Biochemist: The target is a DinB family protein from Macrococcus, and the binder is a nanobody, numbered sequentially rather than by an antibody scheme.

Target sequence: MFRAKNDFLTQYRQEGETTLACIRELTDESLSQAVSELDRTLGEIAWHVVQSMIVFGERANLKLDGLSLEKPMPETQAELLSEAEKIFNQTLSEYEADVTDENLNDAVDFFGHNMPKGALLYAFITHQTHHRGQMSVLMRQADVKVPGIYGPSRDSE

Starting nanobody: QVQLVESGGGSVQAGGSLRLSCAASGNIFSGRPVGWFRQAPGKEREGVAALSSRARGPYYADSVKGRFTVSLDNAKNTVYLQMNSLKPEDTALYYCAAIVWVFGDDYFNEYMYDYWGQGTQVTVSA

This is the structural model for those sequences.
């Protein structure tokens, strides 16, 4: 659970920038990589992470003008990256304006579960890191470079 | 705002067929999971059929497997439920629903669905 505004903002900035670094390495071809035809593709998982920034922001009671969950998944890496940068920068800015140490204790609803805002924001960070782990595996399978994530990568050379 | 509208309900004798339609006011179904749910009088709402975007699908409740077929017409932005060999226990109010952001893989969990129609009644007499 986050109990301090700046702890959350520092963590979100780091995790979001790392997610963007992964998206920058993707190619149009890699977006279709999947474990099987029954599983989500790399592009779908990346888009899911990007959309989670809107979902968790809305559940944290941010005003996210001009952002919509109704947009279809981008078909190209360039469009995916553009959307990811827009959504990340706007949600980070809105969190900087909205979050206080005090309101981290406010009750929020996440799909029928009541929790403190600080617990929601912790789940937001861990959800992103979980799916980025799935991305790094699929990126290796697609022969795409994986950037350093919490440590150096063999592809960073 | 996205609206979902079901149609095609009605009364039919056991063994008959009906085709339900669900039209969306926006392009909500493209690349996204859709589901059909039903609620019989005095019972909780239950999942019937679902169609995932690129993941596994279609999915059916055991009680309707082999009798019901879910499909999507992307050009018309419409989801269908073909119901064959109808039984009296299929009598219910049928809802369509759509997921905008998929946070799990249990497509019969109501909490996953963001948009819901108002429902269409299906009545199957013995």
């Amino acid at each position: 659970m986050f109990r301090a505004k700046n702890d959350f903002l520092t963590q979100y900035r780091q995790e979001g920038e790392t997610t963007l670094a992964c998206i920058r390495e993707l190619t149009d071809e890699s977006l279709s990589q999947a474990v099987s035809e029954l599983d989500r593709t790399l592009g779908e998982i990346a888009w899911h992470v990007v959309q989670s920034m809107i979902v968790f922001g809305e559940r944290a009671n941010l005003k996210l003008d001009g952002l919509s969950l109704e947009k279809p998944m981008p078909e190209t890496q360039a469009e995916l990256l553009s959307e990811a940068e827009k959504i990340f920068n706007q949600t980070l800015s809105e969190y900087e304006a909205d979050v206080t140490d005090e309101n981290l204790n406010d009750a929020v609803d996440f799909f029928g579960h009541n929790m403190p805002k600080g617990a929601l924001l912790y789940a937001f960070i861990t959800h992103q890191t979980h799916h980025r782990g799935q991305m790094s595996v699929l990126m290796r399978q697609a022969d795409v470079k994986v950037p350093g994530i919490y440590g150096p990568s063999r592809d960073s050379e | 705002q996205v609206q979902l509208v079901e149609s095609g309900g009605g009364s039919v004798q056991a063994g008959g067929s009906l085709r339900l339609s669900c039209a969306a006011s926006g392009n909500i179904f493209s690349g996204r999971p859709v589901g059909w749910f039903r609620q019989a009088p005095g019972k909780e709402r239950e999942g019937v059929a679902a169609l995932s975007s690129r993941a596994r699908g279609p999915y059916y409740a055991d009680s309707v497997k082999g009798r019901f077929t879910v499909s999507l017409d992307n050009a018309k932005n419409t989801v269908y439920l073909q119901m064959n060999s109808l039984k009296p226990e299929d009598t219910a109010l049928y809802y369509c629903a759509a997921i905008v952001w998929v946070f799990g893989d249990d497509y019969f969990n109501e909490y996953m669905y963001d948009y819901w129609g108002q429902g269409t009644q299906v009545t199957v007499s013995a």

Structural biologist: Every structure and every shift in binding here comes from computation, not from measurement.

Biochemist: In the first trial, would glutamate in place of the binder's Tyr111 make binding worse or better?

Structural biologist: Neither, by prediction. Tyr111, in CDR3, rests against the target's Phe111, which happens to share its number. Glutamate keeps that contact and also reaches target Gly112, so the ring seems dispensable. The starting design remains the parent sequence, the best so far and the basis for the next trial.

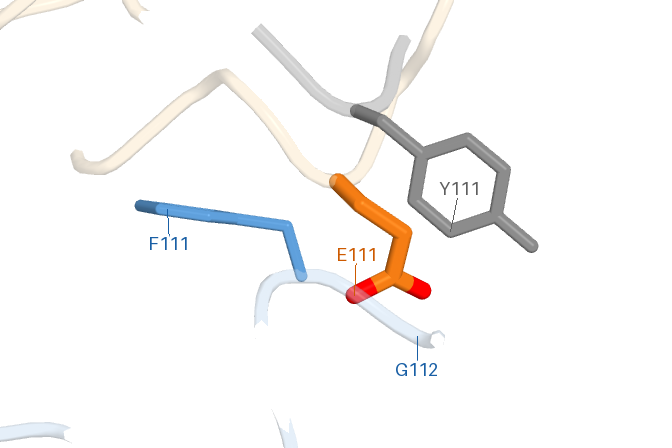
Glutamate in place of binder Tyr111 beside target Phe111 and Gly112, with the old side chain gray, the new one orange and target residues blue. Each close-up shows one of several predicted models, with close polar atoms joined by dashes; the text goes by what most predictions agree on, which may be fewer bonds.

Biochemist: What do aspartate in place of Trp101 and tryptophan in place of Tyr115 do to affinity?

Structural biologist: They are predicted to reduce it, and both are dropped. In the parent sequence, Trp101 of CDR3 lies against target His48, Gln51, Ser52, Val55, Phe56, Phe111 and His127, hydrogen bonding to the side chain and backbone of His48. Tyr115 hydrogen bonds to target Glu70. The variant cannot be placed reliably on the target. A small, charged group probably suits the tryptophan's partly hydrophobic site poorly, but either mutation could contribute.

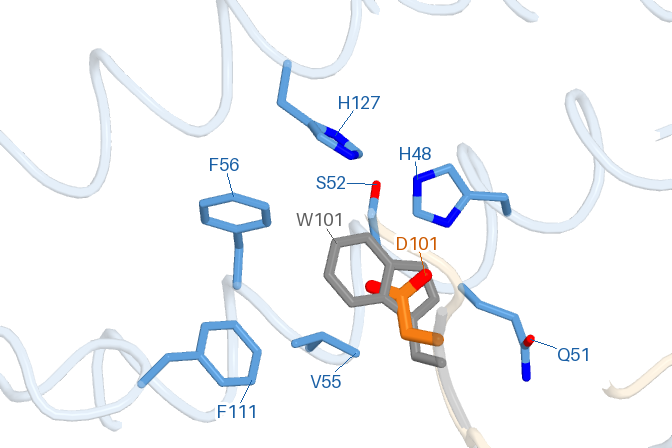
Aspartate in place of Trp101, with target residues including His48, Val55 and Phe56.

Biochemist: Phenylalanine in place of Trp101, with glutamate in place of Tyr111: gain, loss, or wash?

Structural biologist: A computed wash, so the parent sequence stands. Phenylalanine still meets target His48, Gln51, Ser52, Val55 and His127, but gives up Phe56, Phe111 and the hydrogen bonds to His48. Glu111 has no lasting partner, and Tyr115 loses its bond to target Glu70. I infer that an aromatic ring filling the core of this site matters more than those hydrogen bonds.

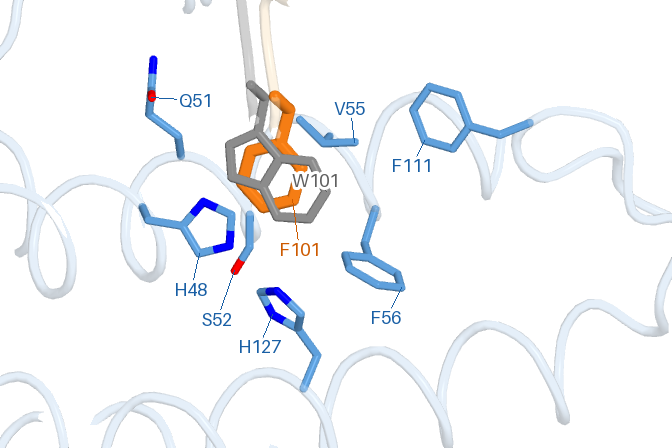
Phenylalanine in place of Trp101, with target residues including His48, Val55 and His127.

Biochemist: I only have budget for variants that improve binding. Does valine in place of Ala55, with asparagine in place of Trp101, qualify?

Structural biologist: It doesn't; predicted binding goes down, and neither is kept. Ala55, in CDR2, only grazes target Glu37 and Leu38, whereas Trp101 has a broad footprint. No trustworthy arrangement emerges for the variant, so its contacts are unknown. Losing the large ring is the likelier cause, even with an uncharged replacement, though the valine may play a part.

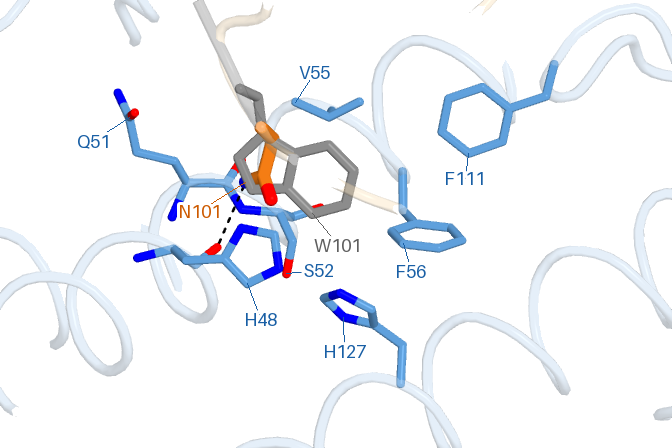
Asparagine in place of Trp101, with target residues including His48, Gln51 and Phe56.

Biochemist: Could glycine in place of Ala55, with glutamate in place of Tyr111, cost the binder some grip?

Structural biologist: No, the modelled grip stays as before, and so does the parent sequence. Glycine brushes target Leu38 but no longer Glu37, while glutamate lies against target Phe111 and Gly112. The alanine's methyl group appears to contribute little.

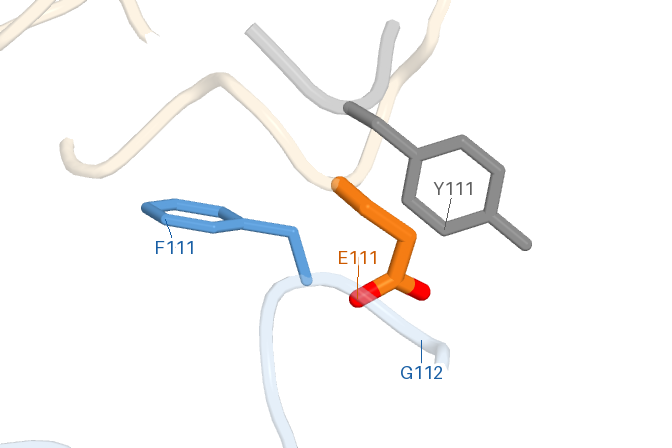
Glutamate in place of binder Tyr111, with target Phe111 and Gly112.

Biochemist: Would tryptophan in place of Phe103 and phenylalanine in place of Tyr111 make a worse binder or a better one?

Structural biologist: Neither better nor worse in the prediction, so they are left behind. Tryptophan leans on target Phe111 just as Phe103 does. The binder's new phenylalanine keeps the tyrosine's contact with that same ring and adds target Gly112. Exchanging aromatics seems to preserve this hydrophobic patch without improving it.

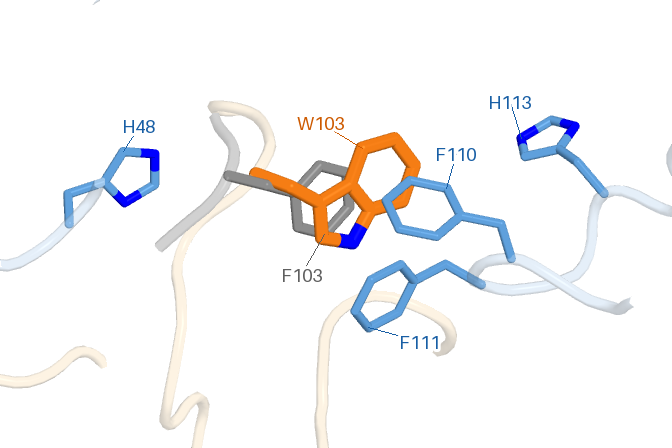
Tryptophan in place of Phe103, with target His48, Phe110, Phe111 and His113.

Biochemist: What does methionine in place of Phe103 do to affinity?

Structural biologist: It leaves predicted affinity alone and isn't adopted. The flexible methionine touches target Phe110 as well as the original partner, Phe111. That suggests a sizeable nonpolar side chain is enough here, aromatic or not.

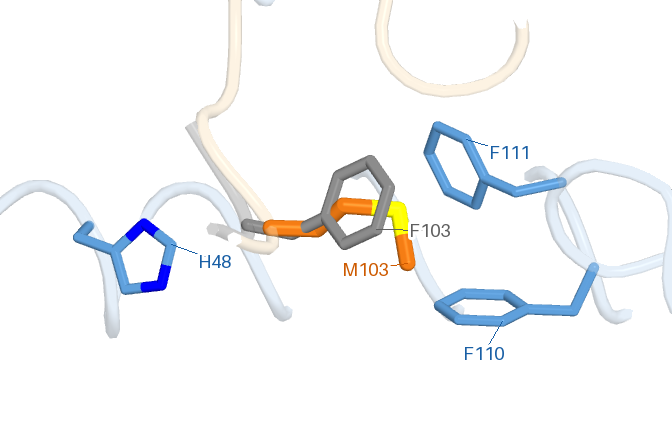
Methionine in place of Phe103, with target His48, Phe110 and Phe111.

Biochemist: A quick check on methionine in place of Ala55: gain, loss, or wash?

Structural biologist: A wash, as modelled, and alanine stays. Its faint contact with target Glu37 and Leu38 disappears, and the longer methionine settles on nothing in return. This position probably sits at the margin of the interface.

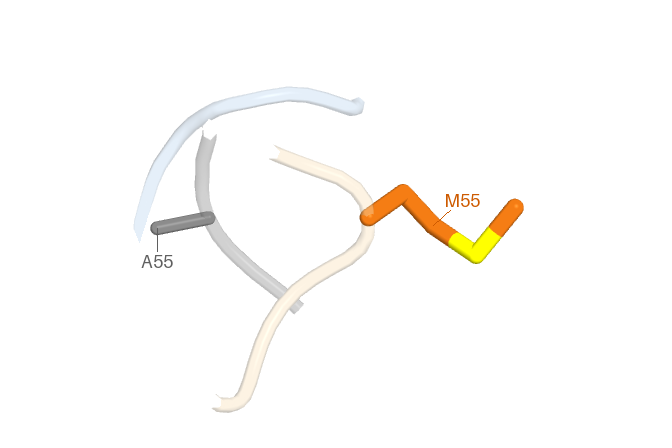
Methionine in place of Ala55, with the old binder laid onto the new pose and no target residue near enough to draw.

Biochemist: Does leucine in place of Val100 qualify as an improvement?

Structural biologist: It qualifies; predicted binding goes up by a large margin. Valine, in CDR3, touches target Leu69. Leucine reaches one carbon farther and lies against both Leu69 and Glu70, while the binder's framework Val2 loses contact with Glu70. The longer side chain plausibly fits this target loop more snugly, since even a glutamate offers nonpolar carbons to rest on. Leu100 joins the parent sequence.

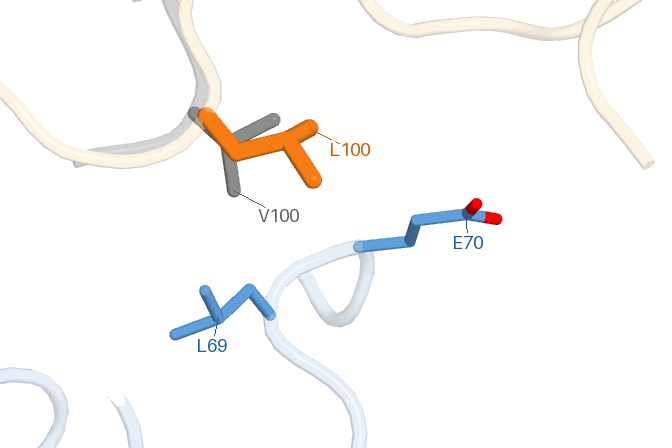
Leucine in place of Val100, with target Leu69 and Glu70.

Biochemist: Could alanine in place of Pro58 and glutamine in place of Val102 loosen that new parent's grip?

Structural biologist: No, the computed grip tightens, and both carry forward. Their own contacts don't explain it: position 58 has no stable target contact before or after, and position 102 only skims target His48 either way. Elsewhere, binder Arg56 gains hydrogen bonds to the backbone of target Glu37 and Asp39 and a salt bridge with Glu44, while binder Arg54 loses a contact with Asp39. Removing proline may let CDR2 settle differently, but the trial cannot separate the mutations.

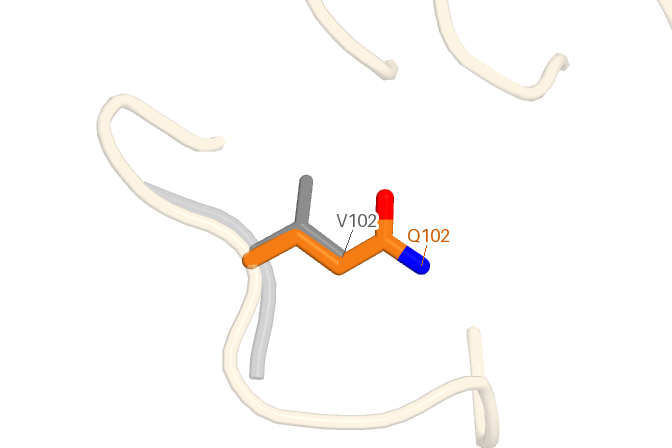
Glutamine in place of Val102, with no target residue close enough to draw.

Biochemist: Would asparagine in place of Gly104 make binding worse or better?

Structural biologist: Better, according to the prediction, so it enters the parent sequence. Neither residue holds a steady contact with the target. However, binder Phe103 now reaches target His127, and binder Asn109 hydrogen bonds to the backbone of target Phe111. Replacing a flexible glycine may favor a CDR3 shape that presents those neighbors better.

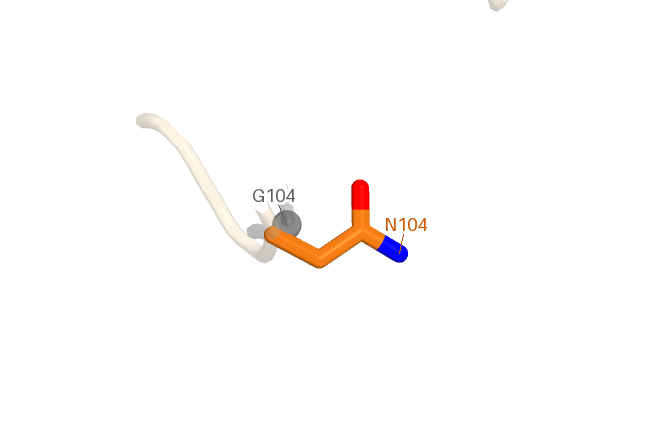
Asparagine in place of Gly104, with no target residue within drawing range.

Biochemist: What happens to affinity with phenylalanine in place of Leu100 and tryptophan in place of Tyr111?

Structural biologist: It is predicted to fall sharply, and neither is retained. The contacts don't show why: position 100 still touches target Leu69 and Glu70, and position 111 still touches target Phe111 and Gly112. One or both larger rings may fit awkwardly. Having the same neighbors doesn't guarantee fitting them equally well.

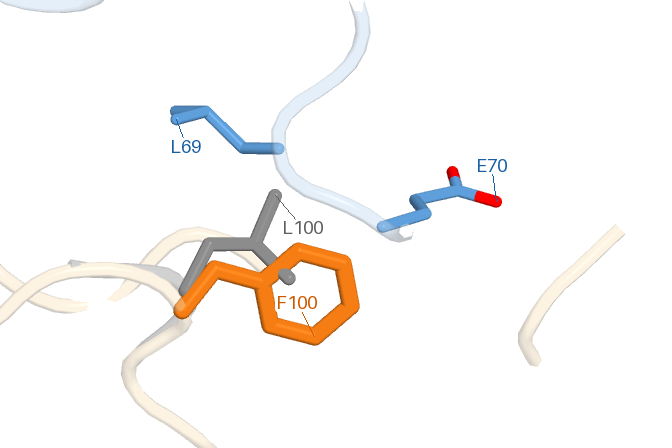
Phenylalanine in place of Leu100, with target Leu69 and Glu70.

Biochemist: Is asparagine in place of Tyr115 a gain, a loss, or a wash?

Structural biologist: A predicted wash, so tyrosine remains. Asparagine preserves the hydrogen bond to target Glu70 but loses the ring's packing against it. Binder Val2 now rests on Glu70 and bonds to it through its own backbone, which may compensate.

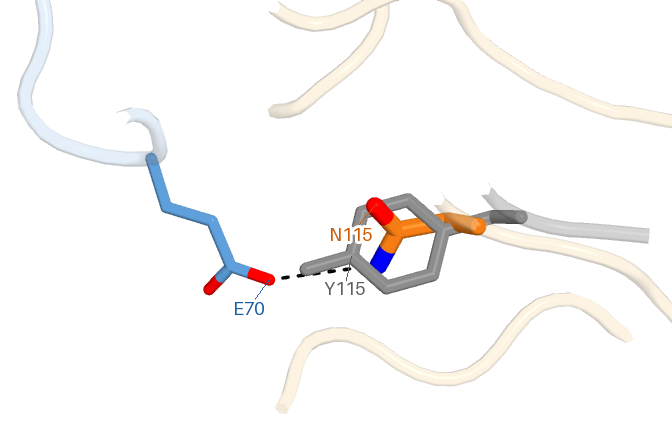
Asparagine in place of Tyr115, with target Glu70.

Biochemist: Does histidine in place of both Arg54 and Trp101 earn a share of my budget?

Structural biologist: It doesn't; computed binding drops steeply, and the parent sequence is unchanged. At 54, a hydrogen bond replaces the salt bridge and packing with target Glu44. At 101, histidine still meets target His48, Gln51, Ser52 and Val55, but loses Phe56, Phe111, His127 and the hydrogen bonds to His48. Its ring is smaller and more polar than the tolerated phenylalanine, so it may fill the site poorly, though this trial alone cannot divide the blame.

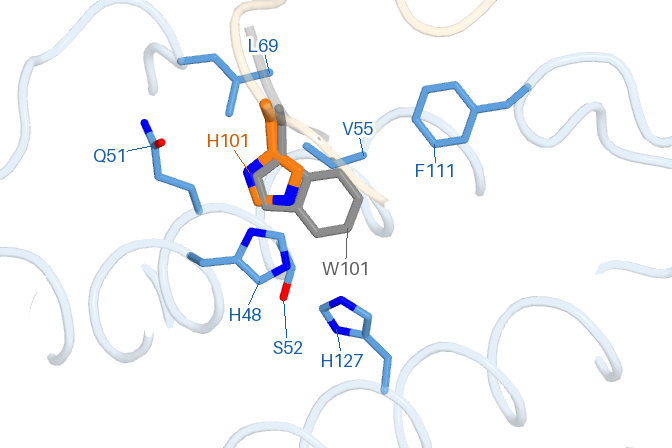
Histidine in place of Trp101, with target residues including His48, Gln51, Ser52 and Val55.

Biochemist: Could methionine in place of Arg54 cost some grip?

Structural biologist: No, the grip is expected to stay as it is, and the mutation isn't taken up. Methionine lies against target Glu44 as arginine does, without the salt bridge. The charge therefore seems optional, which points toward position 101 in the previous trial, although histidine at 54 could carry its own penalty.

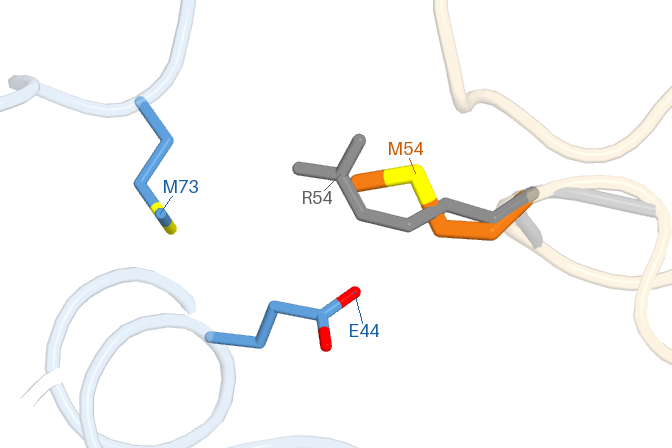
Methionine in place of Arg54, with target Glu44 and Met73.

Biochemist: Would leucine in place of Ser53 leave the binder worse or better?

Structural biologist: Neither, as predicted, so serine stays. Ser53, in CDR2, has no persistent target contact, whereas leucine reaches target Arg40 and Glu44. A nonpolar group may gain little by covering these charged residues.

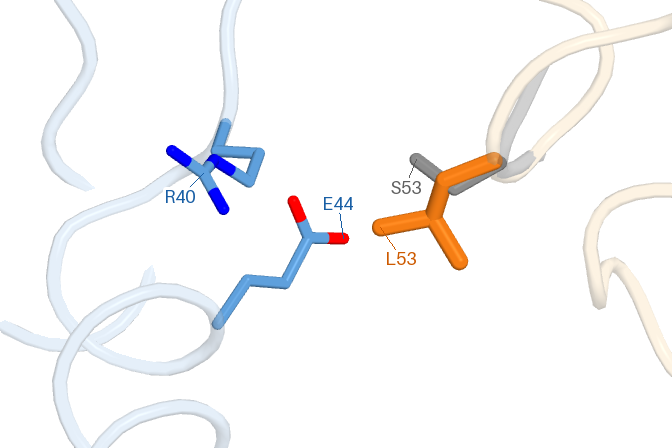
Leucine in place of Ser53, with target Arg40 and Glu44.

Biochemist: Which design comes out best overall?

Structural biologist: The one with leucine in place of Val100, alanine in place of Pro58, glutamine in place of Val102 and asparagine in place of Gly104. It is predicted to bind far better than the start, and its interface is modelled with confidence.

Final nanobody: QVQLVESGGGSVQAGGSLRLSCAASGNIFSGRPVGWFRQAPGKEREGVAALSSRARGAYYADSVKGRFTVSLDNAKNTVYLQMNSLKPEDTALYYCAAILWQFNDDYFNEYMYDYWGQGTQVTVSA

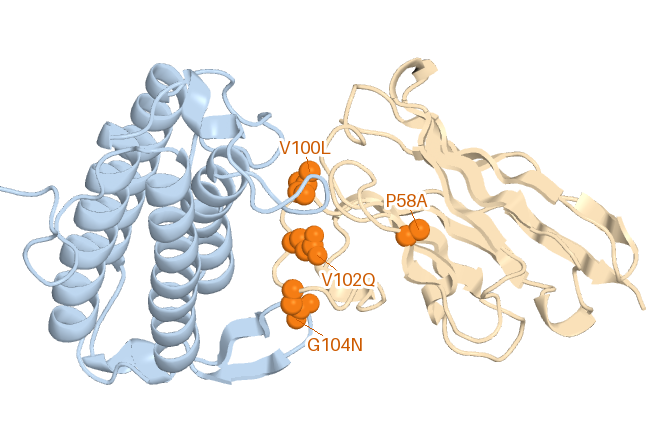
The whole final complex, with the target pale blue, the binder pale orange and side chains that differ from the start as orange spheres.

Biochemist: So what does this target want from a binder?

Structural biologist: The predictions favor a large, hydrophobic aromatic at binder position 101, against the target's helical surface around His48, Val55 and His127. Tryptophan serves, and phenylalanine appears tolerated. Next door, they favor leucine at 100 against target Leu69 and Glu70. Binder Arg32, never varied, hydrogen bonds to that loop's backbone, and either tyrosine or asparagine at 115 can bond to Glu70.

Around target Phe111, they accept a sizeable nonpolar residue at binder 103 and tyrosine, phenylalanine or glutamate at binder 111. In CDR2, Arg56 engages the target's Glu37 backbone and Glu44, while 54 can be arginine or methionine. They also favor Asn104 and the pairing of Ala58 with Gln102, probably for their effects on loop shape.

They argue against small or polar replacements at 101 and against combining phenylalanine at 100 with tryptophan at 111, though all those warnings come from paired mutations. Extra hydrophobic bulk at 53 or 55 brings no predicted benefit.